# Substitutions in a nanobody against a Brevibacterium excisionase-family protein

The target was a DNA binding domain-containing protein of the excisionase family from Brevibacterium.

Target sequence: MSDSPMRPRAYSTTDAAKYLGISRHTLEAWRVQGRGPAYRRLGTGHAARAMYLVEDLDSWIDSLETVGGGR

Starting nanobody, numbered sequentially: QVQLQESGGGLVQPGGSLRLSCAASGRTVSGLGMSWFRQAPGKEREFVAVANAGGGSTFYADSVQGRFTVSRDDAKNTVYLQMNSLKPEDTAVYYCAIIDIDSSGRVYIYWGQGTQVTVSA

A model of the two together, with the target as the first chain:
Amino acid sequence: MSDSPMRPRAYSTTDAAKYLGISRHTLEAWRVQGRGPAYRRLGTGHAARAMYLVEDLDSWIDSLETVGGGR
Amino acid sequence: QVQLQESGGGLVQPGGSLRLSCAASGRTVSGLGMSWFRQAPGKEREFVAVANAGGGSTFYADSVQGRFTVSRDDAKNTVYLQMNSLKPEDTAVYYCAIIDIDSSGRVYIYWGQGTQVTVSA
Repeated sequence: MSDSPMRPRAYSTTDAAKYLGISRHTLEAWRVQGRGPAYRRLGTGHAARAMYLVEDLDSWIDSLETVGGGR
Repeated sequence: QVQLQESGGGLVQPGGSLRLSCAASGRTVSGLGMSWFRQAPGKEREFVAVANAGGGSTFYADSVQGRFTVSRDDAKNTVYLQMNSLKPEDTAVYYCAIIDIDSSGRVYIYWGQGTQVTVSA
């Protein structure tokens, strides 16, 4: 059995916002407000960077309230 | 308030091409990202691609990078997905989606009804 490196893809705030189809400013504001997708901090202090795992982005999308759409 | 309608699906041989369209109605969506997702039988829905707003960037899942191209025509309130070099693994119902934020700050996702893409010999 290979332990294939099933590494979670991780995106910067800029790329996560692109992935979600929203502005970077919106995603940054959500972090300050304590809402939006889960993220991780990489580093310490004010140099820490938010990183978003694809799994967490997808889970958040799946949690959103659907309006209209498929029948 | 936004209604999304996909079209352009069909049966195609491996290596073939299809172009999907998603027309939005109810309001102008030029300020919103327009995304494609797909769901194969027995599998979870997965992200495919997004065309971001305002001349923004495109972004693709690894499995389709280099083969699929997303574009938008804001004058027609429409997003497109050009699918080239199709593989049997691309067989799925393809959904258009928009993440939107209402005036109260609540976040919603609008889904289309889906269009079937089948890739088989």

All structures and binding effects were computed rather than measured, so each is a prediction.

## Arginine in place of Gly105, glutamine in place of Arg106

In the starting nanobody, the first template, the Gly105 backbone hydrogen-bonded to target Arg35, and Arg106 formed a salt bridge with target Glu65. Arginine and glutamine at these positions were predicted to be unfavorable for binding.

Arg105 kept the backbone bond and added a bond to target Gln33, but placed positive charge beside target Arg35. Gln106 only grazed target Glu65, and nanobody Arg45 approached target Arg71. Repulsion and the lost bridge probably outweighed the new bond.

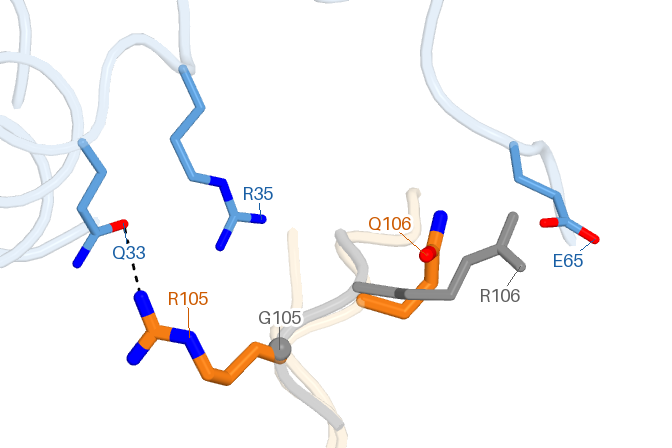
Arginine and glutamine (orange) in place of Gly105 and Arg106 (gray), with target Gln33, Arg35 and Glu65 (blue). In every panel, a dashed line is a polar contact in that particular model; the text counts only contacts that most of the models share.

## Leucine in place of Ser57, tryptophan in place of Ile101

Ser57 rested against target Lys18, and Ile101 against target Trp30. The doubly substituted variant was expected to bind less avidly than the template.

Trp101 reached target Ile22, Thr26 and Trp30, but Leu57 found no lasting partner, and nanobody Asp62 lost its salt bridge to target Arg9. The added bulk may have shifted the fit.

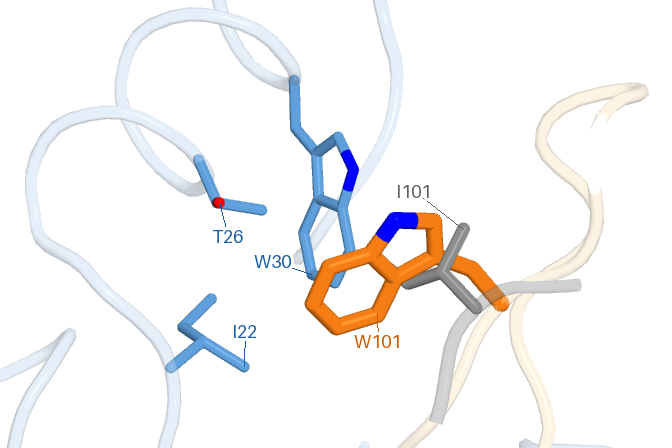
Tryptophan in place of Ile101, with target Ile22, Thr26 and Trp30.

## Glutamate in place of Gly105

Gly105 met target Arg35 through its backbone. Carrying glutamate there, the modeled complex appeared about as stable as the template, which was retained. Glu105 kept the backbone bond but formed no salt bridge, so its complementary charge apparently went unused.

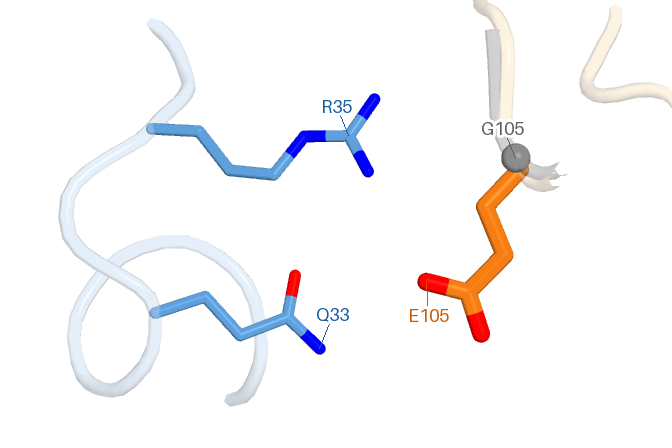
Glutamate in place of Gly105, with target Gln33 and Arg35.

## Phenylalanine in place of Val29, arginine in place of Tyr108

Val29, in CDR1, had no consistent target contact, while Tyr108, in CDR3, lay against target Glu65 and Val67. The prediction flagged a possible affinity gain, and this variant became the template.

Phe29 remained unengaged, and Arg108 touched the same residues as the tyrosine. A positive charge near target Glu65 may have helped, although neither substitution was tested alone.

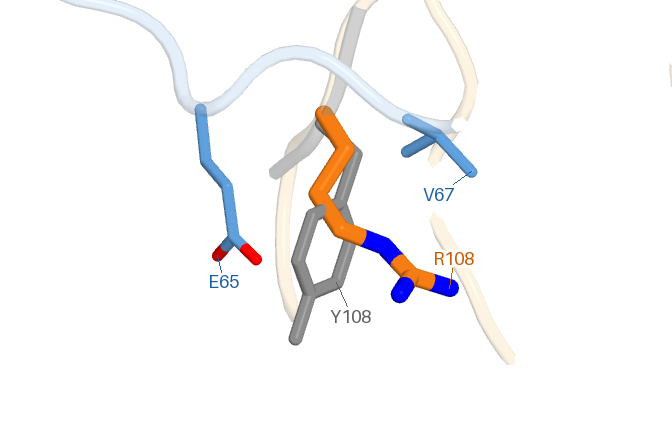
Arginine in place of Tyr108, with target Glu65 and Val67.

## Glutamine in place of Ile109

Ile109 contacted target Leu64 and paired its backbone with target Glu65 and Val67. Glutamine was predicted to reduce affinity relative to the template.

Gln109 kept those contacts and added hydrogen bonds to target Thr66 and the backbone of target Ile61 and Leu64, while nanobody Trp111 lost contact with that threonine. The new bonds may not have repaid the cost of stripping water from an amide.

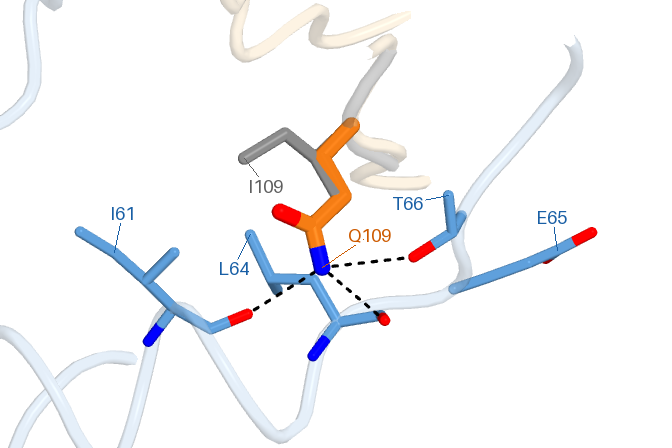
Glutamine in place of Ile109, with target Ile61, Leu64, Glu65 and Thr66.

## Glutamine in place of Ser57, aspartate in place of Ile99

Ser57 only brushed target Lys18, whereas Ile99 nestled against target Leu20 and Leu64. The two substitutions were computed to be highly unfavorable for binding.

The variant could not be placed reliably on the target. Burying aspartate's charge among leucines was a plausible cause, though Gln57 could have contributed.

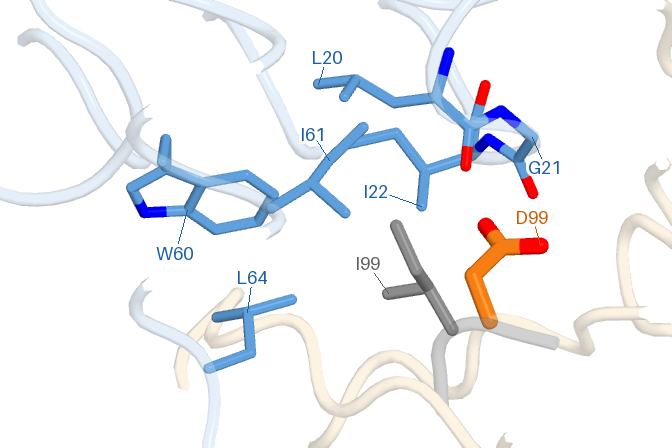
Aspartate in place of Ile99, laid onto the template's pose, with target Leu20, Gly21, Ile22, Trp60, Ile61 and Leu64.

## Alanine in place of Ile101, leucine in place of Ile109

These CDR3 isoleucines touched target Trp30 and Leu64, respectively. In the model, the variant was likely to bind less avidly than the template.

Both contacts survived, but target Glu65 lost its backbone bond to nanobody position 109 and its contacts with nanobody Arg106 and Arg108. Nanobody Gly105 also released target Arg35. The altered side-chain shapes may have reseated the loop.

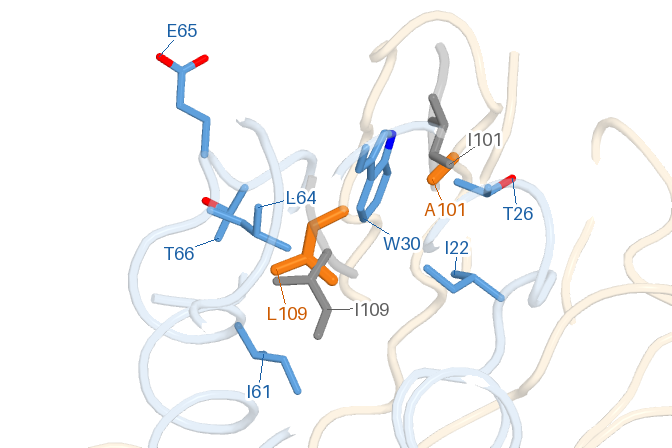
Alanine in place of Ile101 and leucine in place of Ile109, with target residues including Trp30, Leu64 and Glu65.

## Serine in place of Asn52

Asn52, in CDR2, hydrogen-bonded to the backbone of target Lys18. With serine, the computed complex appeared roughly as stable as the template, which stayed unchanged. The shorter side chain made no persistent contact, suggesting that the bond contributed little.

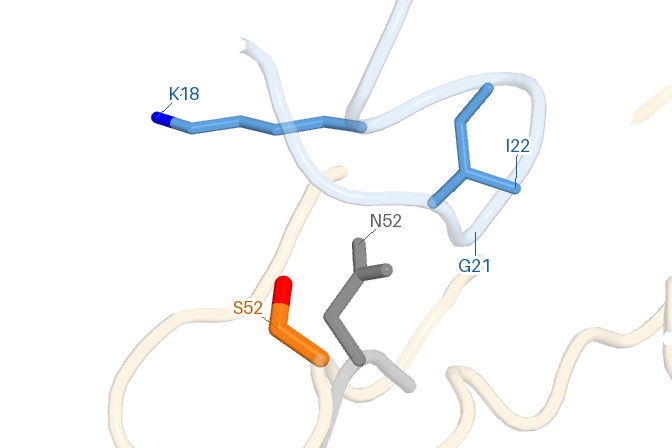
Serine in place of Asn52, with target Lys18, Gly21 and Ile22.

## Serine in place of Gly33

Gly33, in CDR1, shared a backbone hydrogen bond with target Gly21. Modeling flagged serine as a possible affinity loss.

Ser33 touched target Gly21 and bonded to its backbone, but the bond between the two main chains disappeared. Even a small side chain seemed to hinder their close approach.

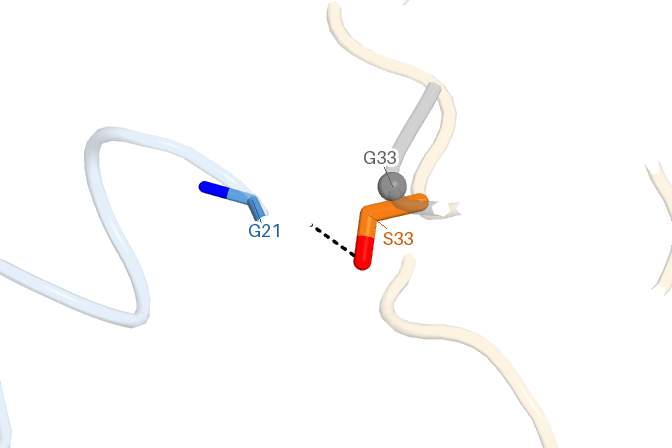
Serine in place of Gly33, with target Gly21.

## Leucine in place of Tyr110

Tyr110, in CDR3, leaned on target Val67. Leucine was predicted to preserve the template's affinity and was not carried forward.

Leu110 kept that contact, although nanobody Arg106 lost its bridge to target Glu65. An aliphatic side chain apparently served the valine about as well as a ring.

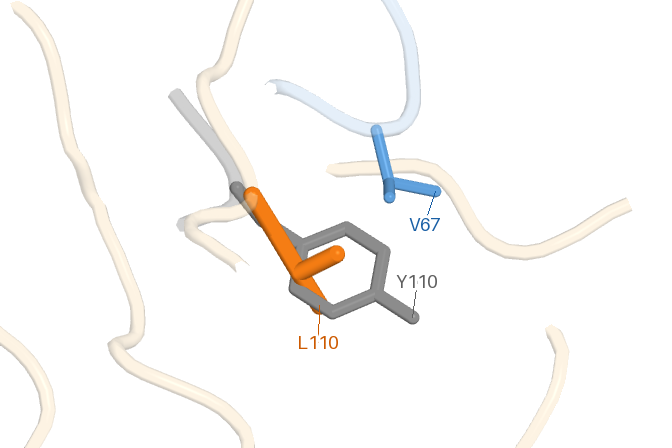
Leucine in place of Tyr110, with target Val67.

## Threonine in place of Phe29, glycine in place of Ser57

Phe29 had no regular target partner, and Ser57 skimmed target Lys18. Together, threonine and glycine were predicted to be favorable for binding, and both entered the template.

Neither engaged the target steadily. In the framework, however, Tyr95 and Trp111 met target Gly70, and Trp111 gained a backbone bond to target Val67. The benefit may have been indirect and could not be assigned to either substitution.

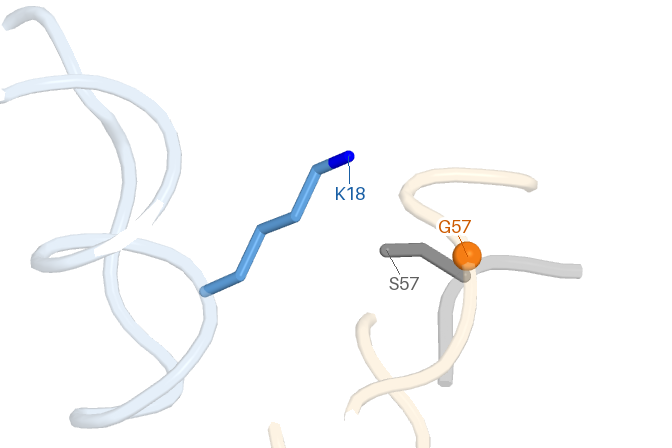
Glycine in place of Ser57, with target Lys18.

## Lysine in place of Arg108, leucine in place of Ile109

Arg108 now formed a salt bridge with target Glu65 and touched target Val67, while Ile109 lay against target Leu64 and Thr66. This variant was expected to bind less avidly than the template.

Leu109 kept isoleucine's contacts, but Lys108 lost the bridge and the valine contact. Elsewhere, nanobody Phe59 left target Asp15 and Lys18, and nanobody Arg45 lost a bridge to target Asp62. Lysine's shorter reach may have mattered, though leucine had also featured in an earlier predicted loss.

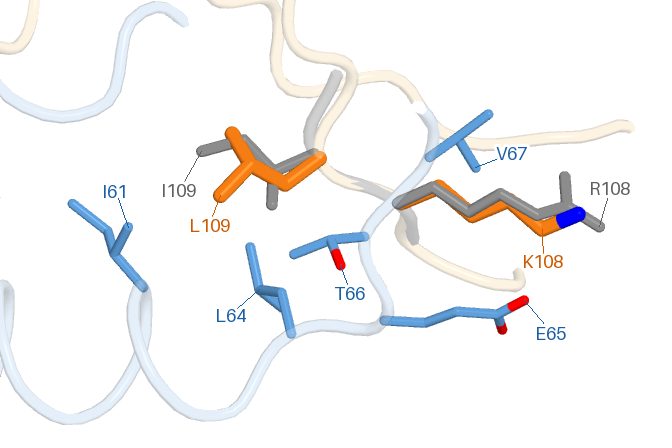
Lysine in place of Arg108 and leucine in place of Ile109, with target Ile61 and Leu64 through Val67.

## Asparagine in place of Leu32

Leu32, in CDR1, made no sustained target contact. Carrying asparagine, the modeled complex appeared more stable, and the variant became the template.

Asn32 was equally unengaged, so direct contacts did not explain the result. Farther away, nanobody Ile99 reached target Trp60, and nanobody Trp111 and Gln113 bonded to the backbone of target Gly69 and Gly70, respectively, while packing against the latter glycine was lost.

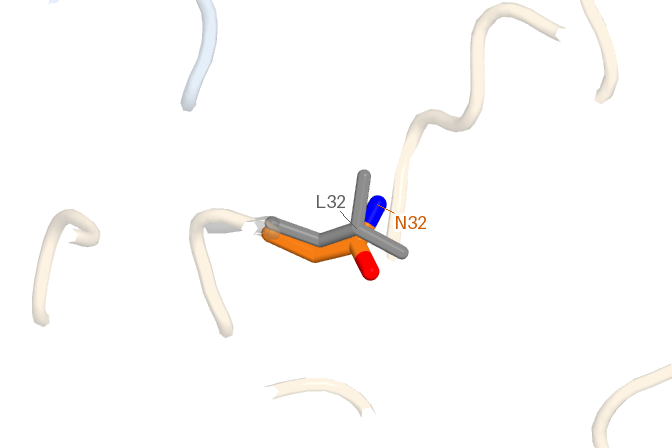
Asparagine in place of Leu32, with no target residue near enough to draw.

## Isoleucine in place of Gly33

Gly33 still paired with the backbone of target Gly21. The prediction flagged isoleucine as a possible large affinity loss.

No dependable binding arrangement emerged. Taken with the serine result, this suggested that the site had little room for any side chain, let alone a branched one.

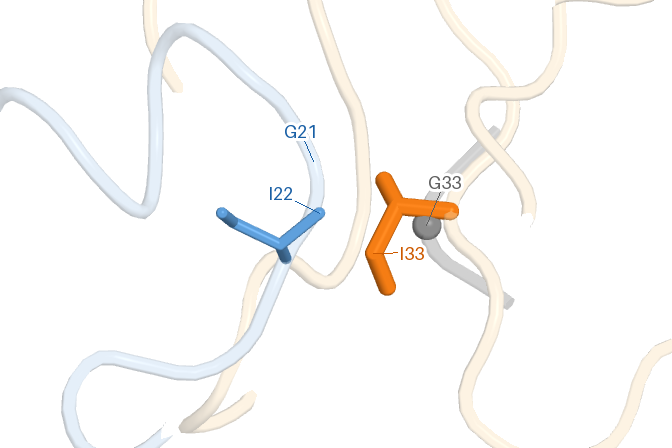
Isoleucine in place of Gly33, with target Gly21 and Ile22.

## Tyrosine in place of Phe59, serine in place of Arg106

Phe59, in CDR2, sat among target Tyr11, Asp15, Lys18 and Tyr19, and Arg106 bridged to target Glu65. Compared with the template, the pair of substitutions was predicted to reduce affinity sharply.

Tyr59 hydrogen-bonded to target Tyr11 but left target Asp15. Ser106 held no partner, and nanobody Asp62 lost target Arg9. Both missing bridges may have mattered, but the Arg106 bridge had vanished without predicted penalty in the Leu110 variant, so its loss alone seemed insufficient.

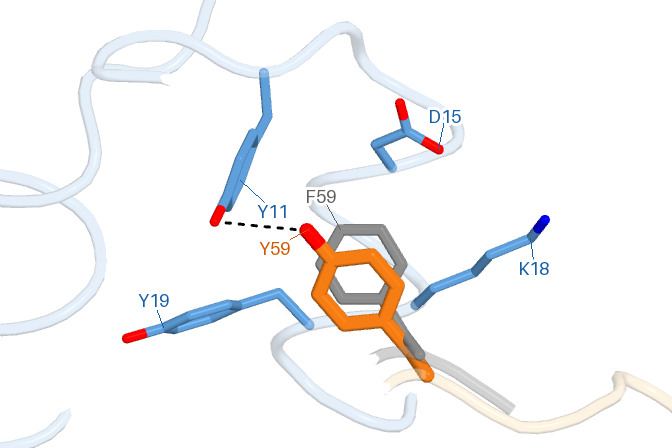
Tyrosine in place of Phe59, with target Tyr11, Asp15, Lys18 and Tyr19.

## Asparagine in place of Ser35

Ser35, in CDR1, made only glancing contact with target Tyr19. Asparagine was computed to be highly unfavorable for binding.

Asn35 gained a hydrogen bond to that tyrosine's backbone, which left the result unexplained. Crowding by the larger amide was one possibility.

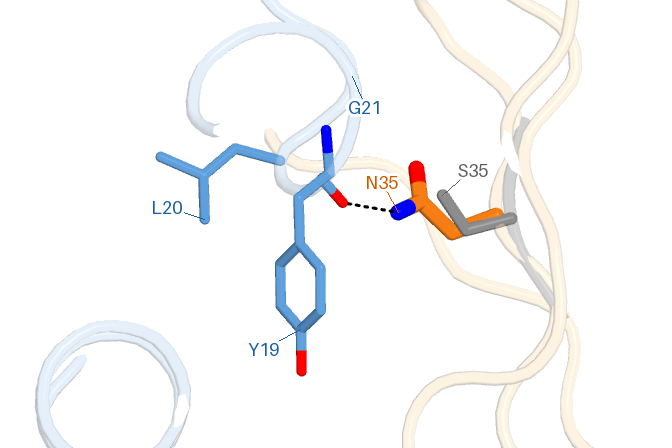
Asparagine in place of Ser35, with target Tyr19, Leu20 and Gly21.

## The final design and what the predictions favored

The best design carried threonine in place of Val29, asparagine in place of Leu32, glycine in place of Ser57 and arginine in place of Tyr108. It was predicted to bind far better than the starting nanobody, with a confidently modeled interface.

Final sequence: QVQLQESGGGLVQPGGSLRLSCAASGRTTSGNGMSWFRQAPGKEREFVAVANAGGGGTFYADSVQGRFTVSRDDAKNTVYLQMNSLKPEDTAVYYCAIIDIDSSGRVRIYWGQGTQVTVSA

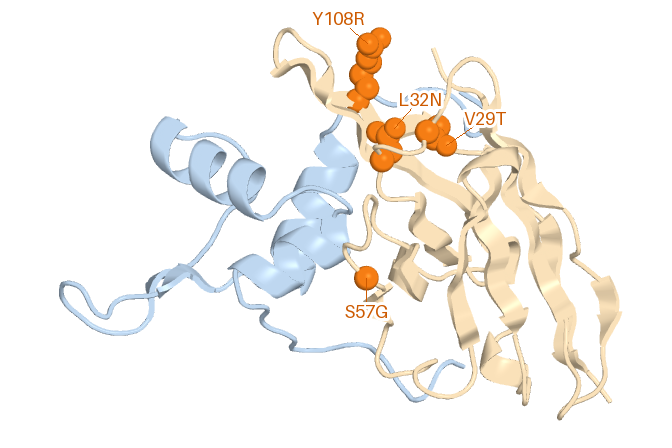
The final complex, with the target pale blue, the nanobody pale orange and substituted side chains as orange spheres.

The predictions favored a nanobody with a hydrophobic CDR3: Ile99, Ile101, Val107 and Ile109 covered target Leu20, Trp30, Trp60, Ile61 and Leu64. Nanobody Ile109 and Trp111 paired with the backbone of the target's tail, arginines at 106 and 108 met target Glu65, and nanobody Phe47 and Phe59 lay against target Tyr19. Nanobody positions 33 and 35 preferred glycine and serine, whereas Ser52, Glu105 and Leu110 were tolerated.

Single substitutions argued against larger residues at 33 or 35 and glutamine at 109. Paired substitutions warned, less conclusively, against charge at 99, arginine at 105 and leucine at 109. Added hydrogen bonds repeatedly accompanied predicted losses, so the models favored preserving close backbone approach and nonpolar fit over adding polar contacts.